Interviewer: The target is a secretion system C-terminal sorting domain-containing protein from Flammeovirga, possibly just one domain: MLLENNSTENLSIFSNWRIYPTLVQDTTTVYPPIIGELFKVEIHSVKNNILLYKSTHKGNTEINCKDWPEGIYKIHIRQGNHKFCFRFLIHLL

The starting antibody Fv is: VH: QVQLVQSGAELKKPGASVKLSCKASGYTSEYSVVSWVKQATGQGLEWIGEILPANGQQYYNEKFKGRATLTADKSTSTAYMELRSLRSEDSAVYFCARRDIERSEIIWGTGTTVTVSS VL: DIQMTQSPSSLSASVGDRVTITCKASDHRKYSFAWYQQKPGQAPRLLISGTSSLQTGVPSRFSGSGTGKDYTLTISSLQPEDFATYYCQQYSSGTATFGGGTKVEIK

Predicted complex (target, then binder):
Amino acid sequence: MLLENNSTENLSIFSNWRIYPTLVQDTTTVYPPIIGELFKVEIHSVKNNILLYKSTHKGNTEINCKDWPEGIYKIHIRQGNHKFCFRFLIHLL
Amino acid sequence: QVQLVQSGAELKKPGASVKLSCKASGYTSEYSVVSWVKQATGQGLEWIGEILPANGQQYYNEKFKGRATLTADKSTSTAYMELRSLRSEDSAVYFCARRDIERSEIIWGTGTTVTVSS
Amino acid sequence: DIQMTQSPSSLSASVGDRVTITCKASDHRKYSFAWYQQKPGQAPRLLISGTSSLQTGVPSRFSGSGTGKDYTLTISSLQPEDFATYYCQQYSSGTATFGGGTKVEIK
């Protein structure tokens, strides 16, 4: 799965969810296309499928990854009946 | 198995620029990060920066910001490091390294020697 | 800025000796801490990542540990092929910093 603005479940180019940065040092941010509407965020490590983050938000959401091991992570976003999946990378070498 | 082929040795005058290449032979993933490291003769390792070719995102050592530019061409699996305003202390071997996070391996290039002399 | 103090700068040891190399990092980020080996005329080789995770193909006589900001590389029984320079590295806040290196010479 691509590291930016990709979701196999979101075909609308006008629903511009963004995760930035996707090469992550300490933090990354979820940018919803509409501020004020609730969405759920869950983040799993790809390697071992461990849940590292679960929360509900309605605006730009900063995710603190400072103590996370290096690896590939999946962000699952749920808003109403819509699901989005993005990936980001923590590189520590 | 990925191998990294670095461009050949460079002889440059002070004030010139150099653009080094690092081509991956074989498959690389979108999670592959390319790093650049300088080593002057008889000296230690110095990190220049890194780039994620998949989206162009990059980080730099402050010592090299403004003089070094990292780029990548996904279609040719080649990463580049340009170093401008060369001076004698830039004479060194420059290594590229590529790491695919999923494999936990680092593959190194053989290095490119840059000599800056008047 | 990450500061990295590696010691000693050089050492001489006999085959079979236990060798310990230390680095004091400016940050306690254990997942970003690594050790590299470099032989003359060659690129560096990653030995250990994440403070203690041994890379594939690296002999088990190499080990790493860390407490707080203090990190160590240990070679439990030095072999002739271990003659090399060793570097620590930590990556934090978008910057990777190498230690100054430790040259290991076989007596």

Where do they meet?

Designer: Around target residues Y20–D26, C65–I72 and R87–L93. Antibody residues carry H: or L: for heavy or light chain, numbered sequentially along each; unprefixed residues are the target's. Every structure and outcome here is computed, with no measured affinity behind it.

Interviewer: Does the H:A54Y, H:Q57W mutant hold the target more tightly?

Designer: Seemingly not; it fares far worse, with no reliable pose. H:A54 has no steady contact, but H:Q57 hydrogen-bonds to the T22 and L23 backbone, which tryptophan may be unable to reproduce.

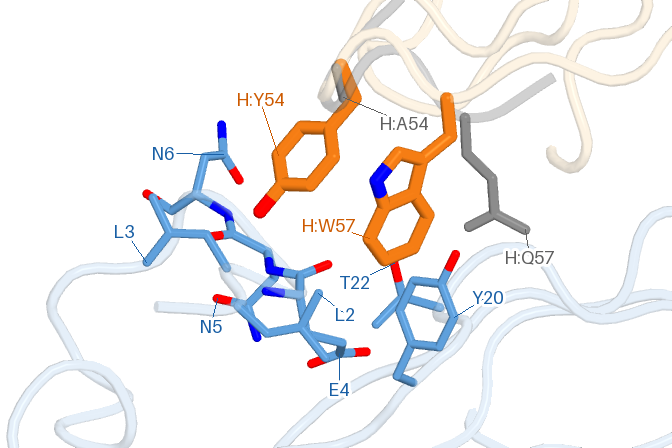
H:Q57W and H:A54Y near Y20 and T22, with old side chains gray, new ones orange and target residues blue. Dashes in these pictures mark polar contacts in a single prediction; only those that persist from model to model count as bonds in the text.

Interviewer: Assume H:R99N, H:I101K and L:Y31H. Is binding predicted to drop?

Designer: Yes, steeply, and the placement becomes uncertain. The substitutions remove H:R99's salt bridge to E70, put a charge where H:I101 touches L89, and shrink the ring against D67–P69. Any could contribute.

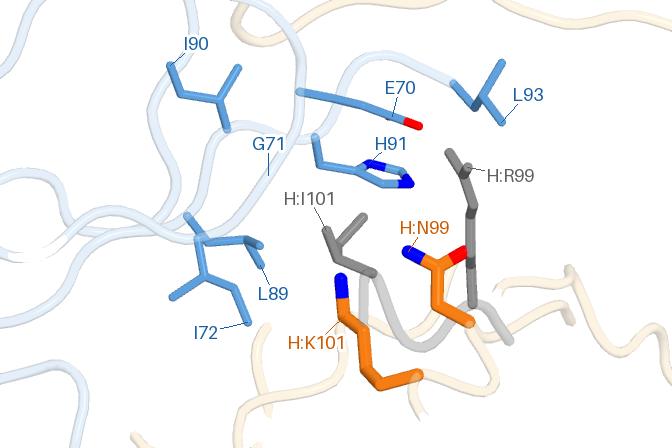
H:I101K and H:R99N, overlaid on the earlier pose, near E70, L89 and H91.

Interviewer: Do H:I101L and L:S49D undermine the current lead?

Designer: Yes, badly, in a prediction that yields no dependable pose. Leucine may fit G71, L89 and H91 differently from isoleucine, or aspartate may be unwelcome near L93, which L:S49 grazes.

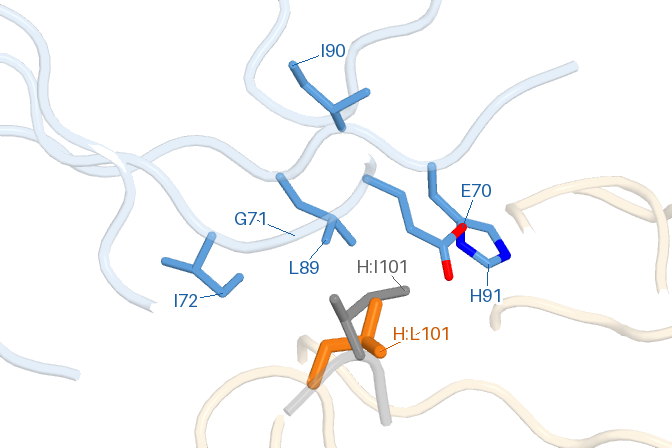
H:I101L near G71, L89 and H91.

Interviewer: Does the L:S32A, L:Y91S mutant grip more tightly?

Designer: Seemingly not; it does far worse and has no convincing pose. L:S32 rests on L92, while L:Y91 bonds to Q25 and covers L92 and L93. Smaller side chains probably leave that tail unsupported.

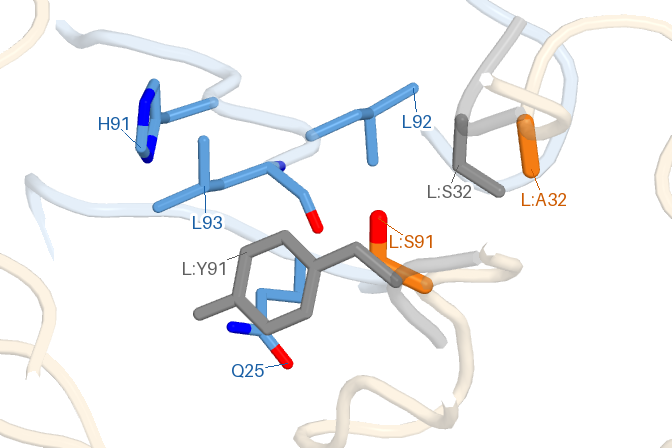
L:Y91S and L:S32A near Q25, L92 and L93.

Interviewer: Assume L:Y31R and L:Y91R. Is binding predicted to fall?

Designer: No, it is predicted to rise, making this the current lead. Where tyrosine lay against D67–P69, L:R31 forms a salt bridge with D26 and hydrogen-bonds to the backbone of Q25, C65, K66 and W68. L:R91 trades tyrosine's Q25 bond for one to the L93 backbone. Arginine's reach and hydrogen-bond donors plausibly suit these loops, though the substitutions share the credit.

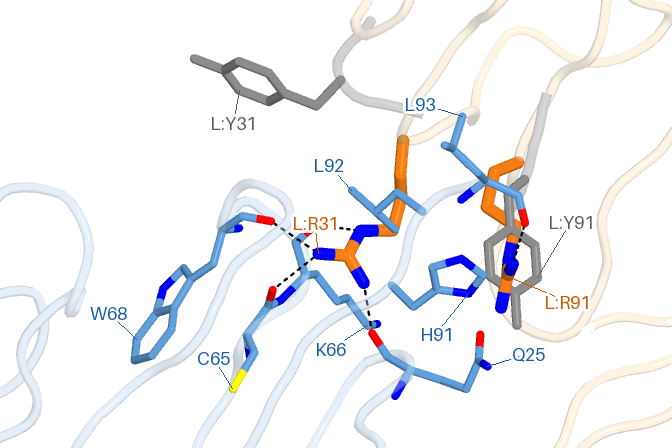
L:Y31R and L:Y91R near Q25, K66, W68 and L93, with the old binder overlaid on the new pose.

Interviewer: Do L:S93G and L:G94Y undermine that lead?

Designer: No, the mutant is predicted to keep pace, so the lead stays. Bonds from L:S93 to D26 and from L:G94's backbone to Q25 disappear, while tyrosine leans on Q25. This edge appears tolerant.

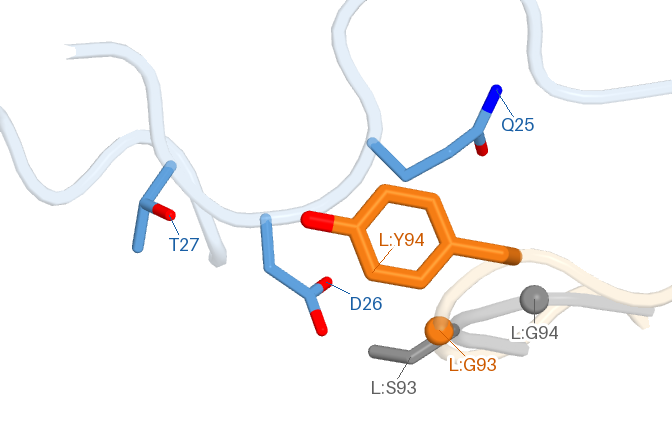
L:G94Y and L:S93G near Q25 and D26.

Interviewer: Does combining H:E50D, L:A34K and L:R91T tighten the hold?

Designer: Seemingly not; it loosens greatly. The shorter H:D50 loses the bond to H91, and L:T91 loses contact with L92. Both L:T91 and L:K34 bond to the L93 backbone, apparently without compensating.

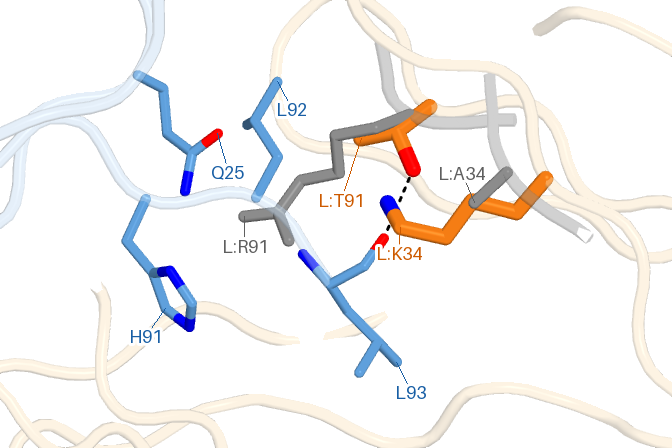
L:R91T and L:A34K near L92 and L93.

Interviewer: Suppose H:Q57L, L:S32Y and L:Q89R go in. Does predicted binding drop?

Designer: Yes. H:L57 lies along Y20–L23, but its side chain cannot hydrogen-bond there. L:Y32 gives up serine's bond to the L92 backbone, and L:R31 loses those to Q25 and C65. L:R89's new bonds to the tail seem insufficient.

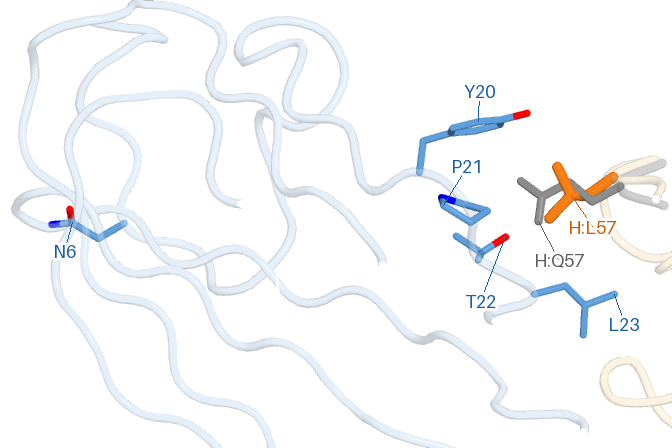
H:Q57L beside Y20–L23.

Interviewer: Do H:Y59N, H:R99H and H:I101H undermine the current lead?

Designer: No, they build on it in the prediction and are carried forward. H:H101 adds a hydrogen bond to H91 and contact with L89, perhaps because its ring can both pack and bond. H:H99 stays against H91 and L93 without the E70 salt bridge, and H:N59 loses tyrosine's L23 backbone bond. Neither lost bond seems essential.

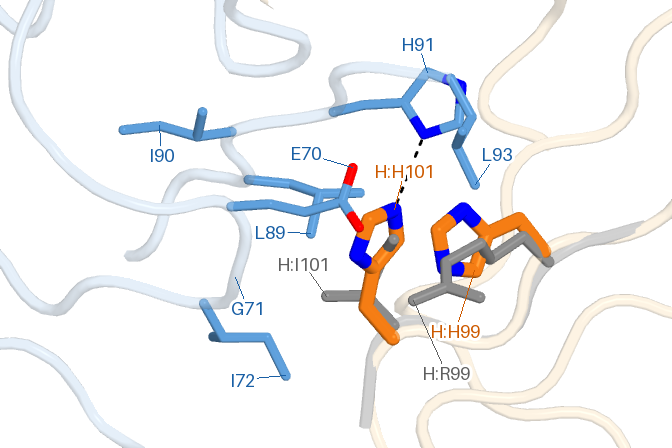
H:I101H and H:R99H near E70, L89, H91 and L93.

Interviewer: Does the H:A54D, H:H101T, L:S92T mutant hold on better?

Designer: Seemingly not; it is far weaker. H:T101 still touches E70 and L89 but loses I72 and H91, suggesting it is too small. H:D54 finds no steady partner, while L:T92's backbone gains a bond to Q25.

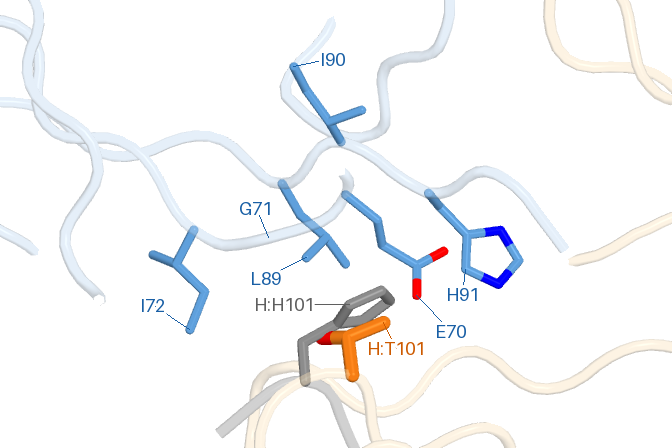
H:H101T near E70, I72, L89 and H91.

Interviewer: Assume H:A54V and L:S93E. Is binding expected to drop?

Designer: Yes, it is predicted to drop. H:V54 loses alanine's faint contact with L2. L:E93 bonds to Q25 through its backbone, but puts an acid where serine touched D26, possibly causing repulsion. H:Y31 also loses its bond to R87.

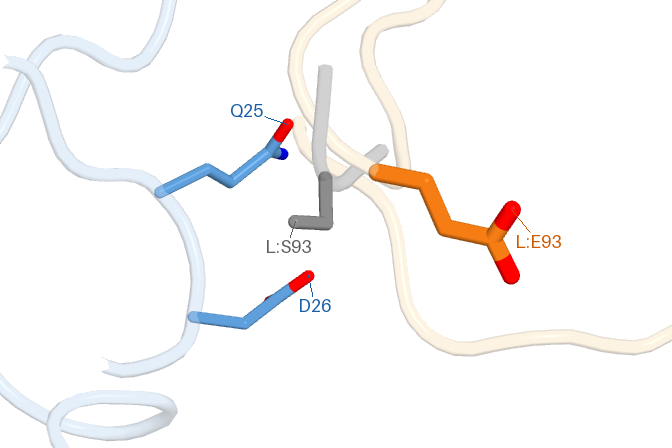
L:S93E near Q25 and D26.

Interviewer: Do H:E30V and L:A34V undermine the lead?

Designer: Yes, severely, by prediction. H:V30 loses glutamate's contact with M1, L:V34 only brushes L93 as alanine did, and H:Q57 loses its L23 backbone bond. These modest changes hardly explain so large a decline.

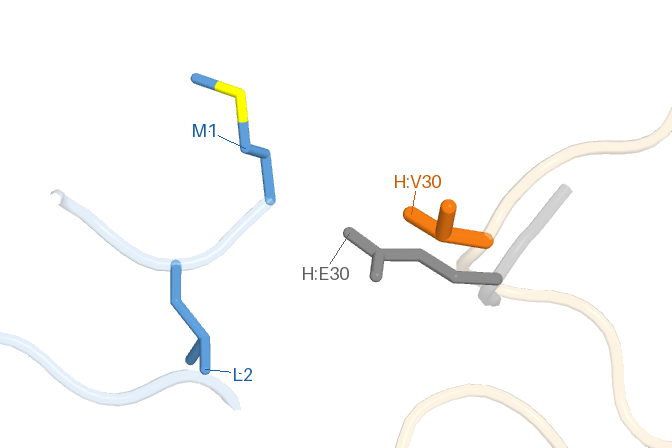
H:E30V near M1 and L2.

Interviewer: Does the H:Q57E, L:G94L mutant hold more tightly?

Designer: Seemingly yes, and it becomes the current lead. H:E57 keeps glutamine's bonds to T22 and the T22–L23 backbone, and adds packing against L23. Carboxylate is a good acceptor for backbone amides and hydroxyls, which may help. L:L94 loses glycine's Q25 bond, and its contribution cannot be separated.

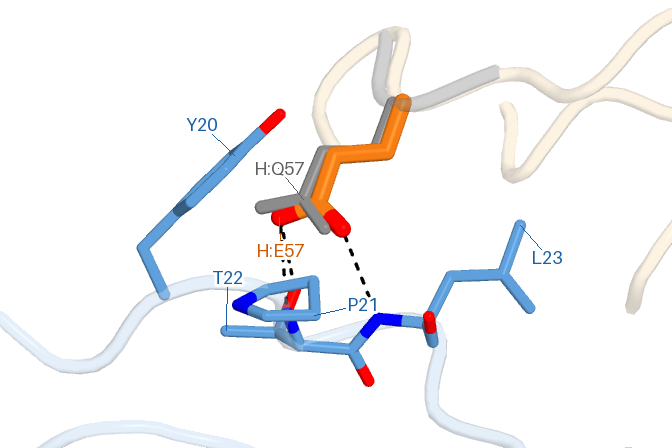
H:Q57E beside Y20–L23.

Interviewer: Assume H:H99R, H:H101I and L:S93G. Is a drop predicted?

Designer: Yes. The E70 salt bridge returns, but H:I101 loses the H91 bond, and both L:G93 and L:R31 let go of D26. Since L:S93G was tolerated in an earlier mutant, this points tentatively to the value of the histidine pair.

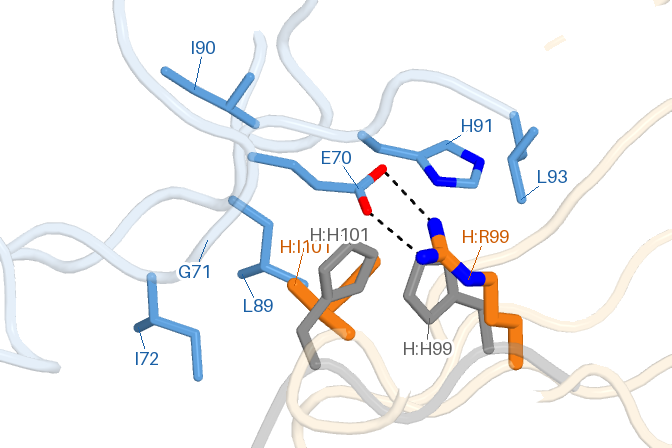
H:H101I and H:H99R near E70, L89 and H91.

Interviewer: Do H:Y31L and L:R31A undermine the lead?

Designer: Yes, predicted binding falls sharply and the pose shifts. H:L31 still touches I72 and R87 but loses tyrosine's bond to R87. L:A31 merely contacts P69, giving up the D26 salt bridge and the backbone bonds, plausibly the greater loss.

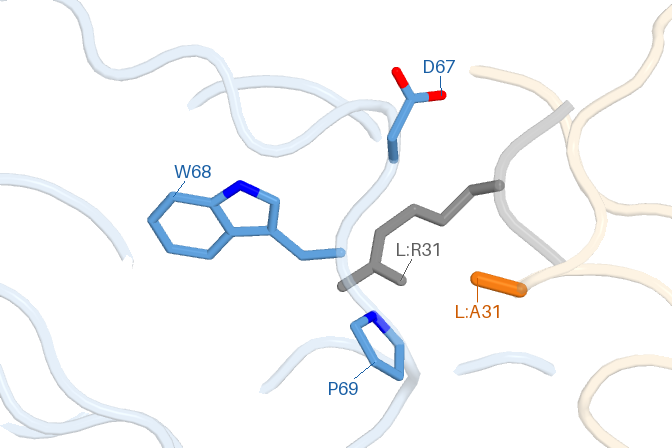
L:R31A near D67–P69, with the old binder overlaid on the new pose.

Interviewer: Does combining L:R29P, L:S32D and L:S93P strengthen the grip?

Designer: Seemingly not; it loosens. L:P29 removes a positive charge close to K66, which might help, but L:D32 loses contact with L92 and L:P93 no longer bonds to D26. H:E50 also switches its bond from H91 to Q25.

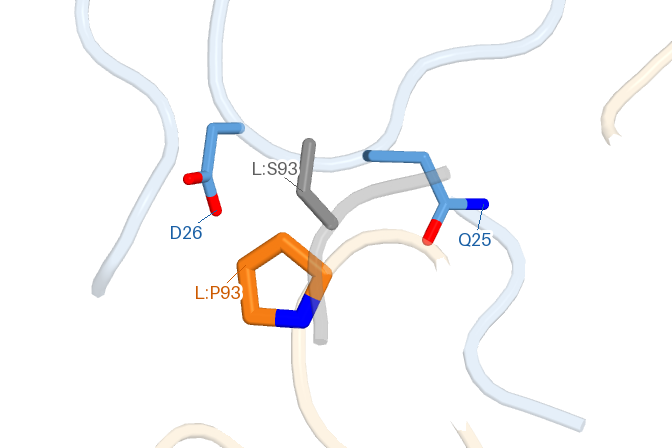
L:S93P near Q25 and D26.

Interviewer: Which design comes out best?

Designer: The one carrying H:Q57E, H:Y59N, H:R99H, H:I101H, L:Y31R, L:Y91R and L:G94L. It is predicted to bind far better than the start, with a confidently modelled interface.

Its sequence is: VH: QVQLVQSGAELKKPGASVKLSCKASGYTSEYSVVSWVKQATGQGLEWIGEILPANGEQNYNEKFKGRATLTADKSTSTAYMELRSLRSEDSAVYFCARHDHERSEIIWGTGTTVTVSS VL: DIQMTQSPSSLSASVGDRVTITCKASDHRKRSFAWYQQKPGQAPRLLISGTSSLQTGVPSRFSGSGTGKDYTLTISSLQPEDFATYYCQQRSSLTATFGGGTKVEIK

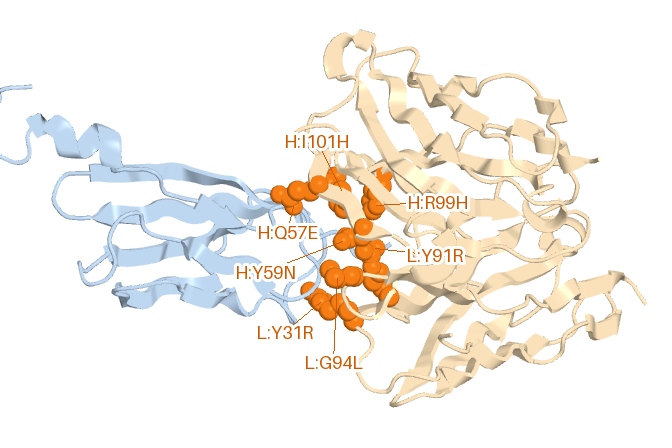
The final complex, with target pale blue, binder pale orange and side chains differing from the start as orange spheres.

Interviewer: What does this target want from a binder?

Designer: The predictions favor polar side chains that also pack, many of them bonding to exposed target backbone. That means L:R31 linking D26 to the C65–W68 loop, L:R91 and L:S32 against the tail, and H:E57 along Y20–L23. Around H91, they favor H:H99, H:H101 and the reach of H:E50, with H:Y31 against I72 and R87.

They disfavor shrinking L:R31, L:R91 or H:H101, hydrophobic replacements at H:57, larger residues at H:54 or L:34, and an acid at L:93 beside D26. Every mutant combines substitutions, so each single-position preference remains an inference.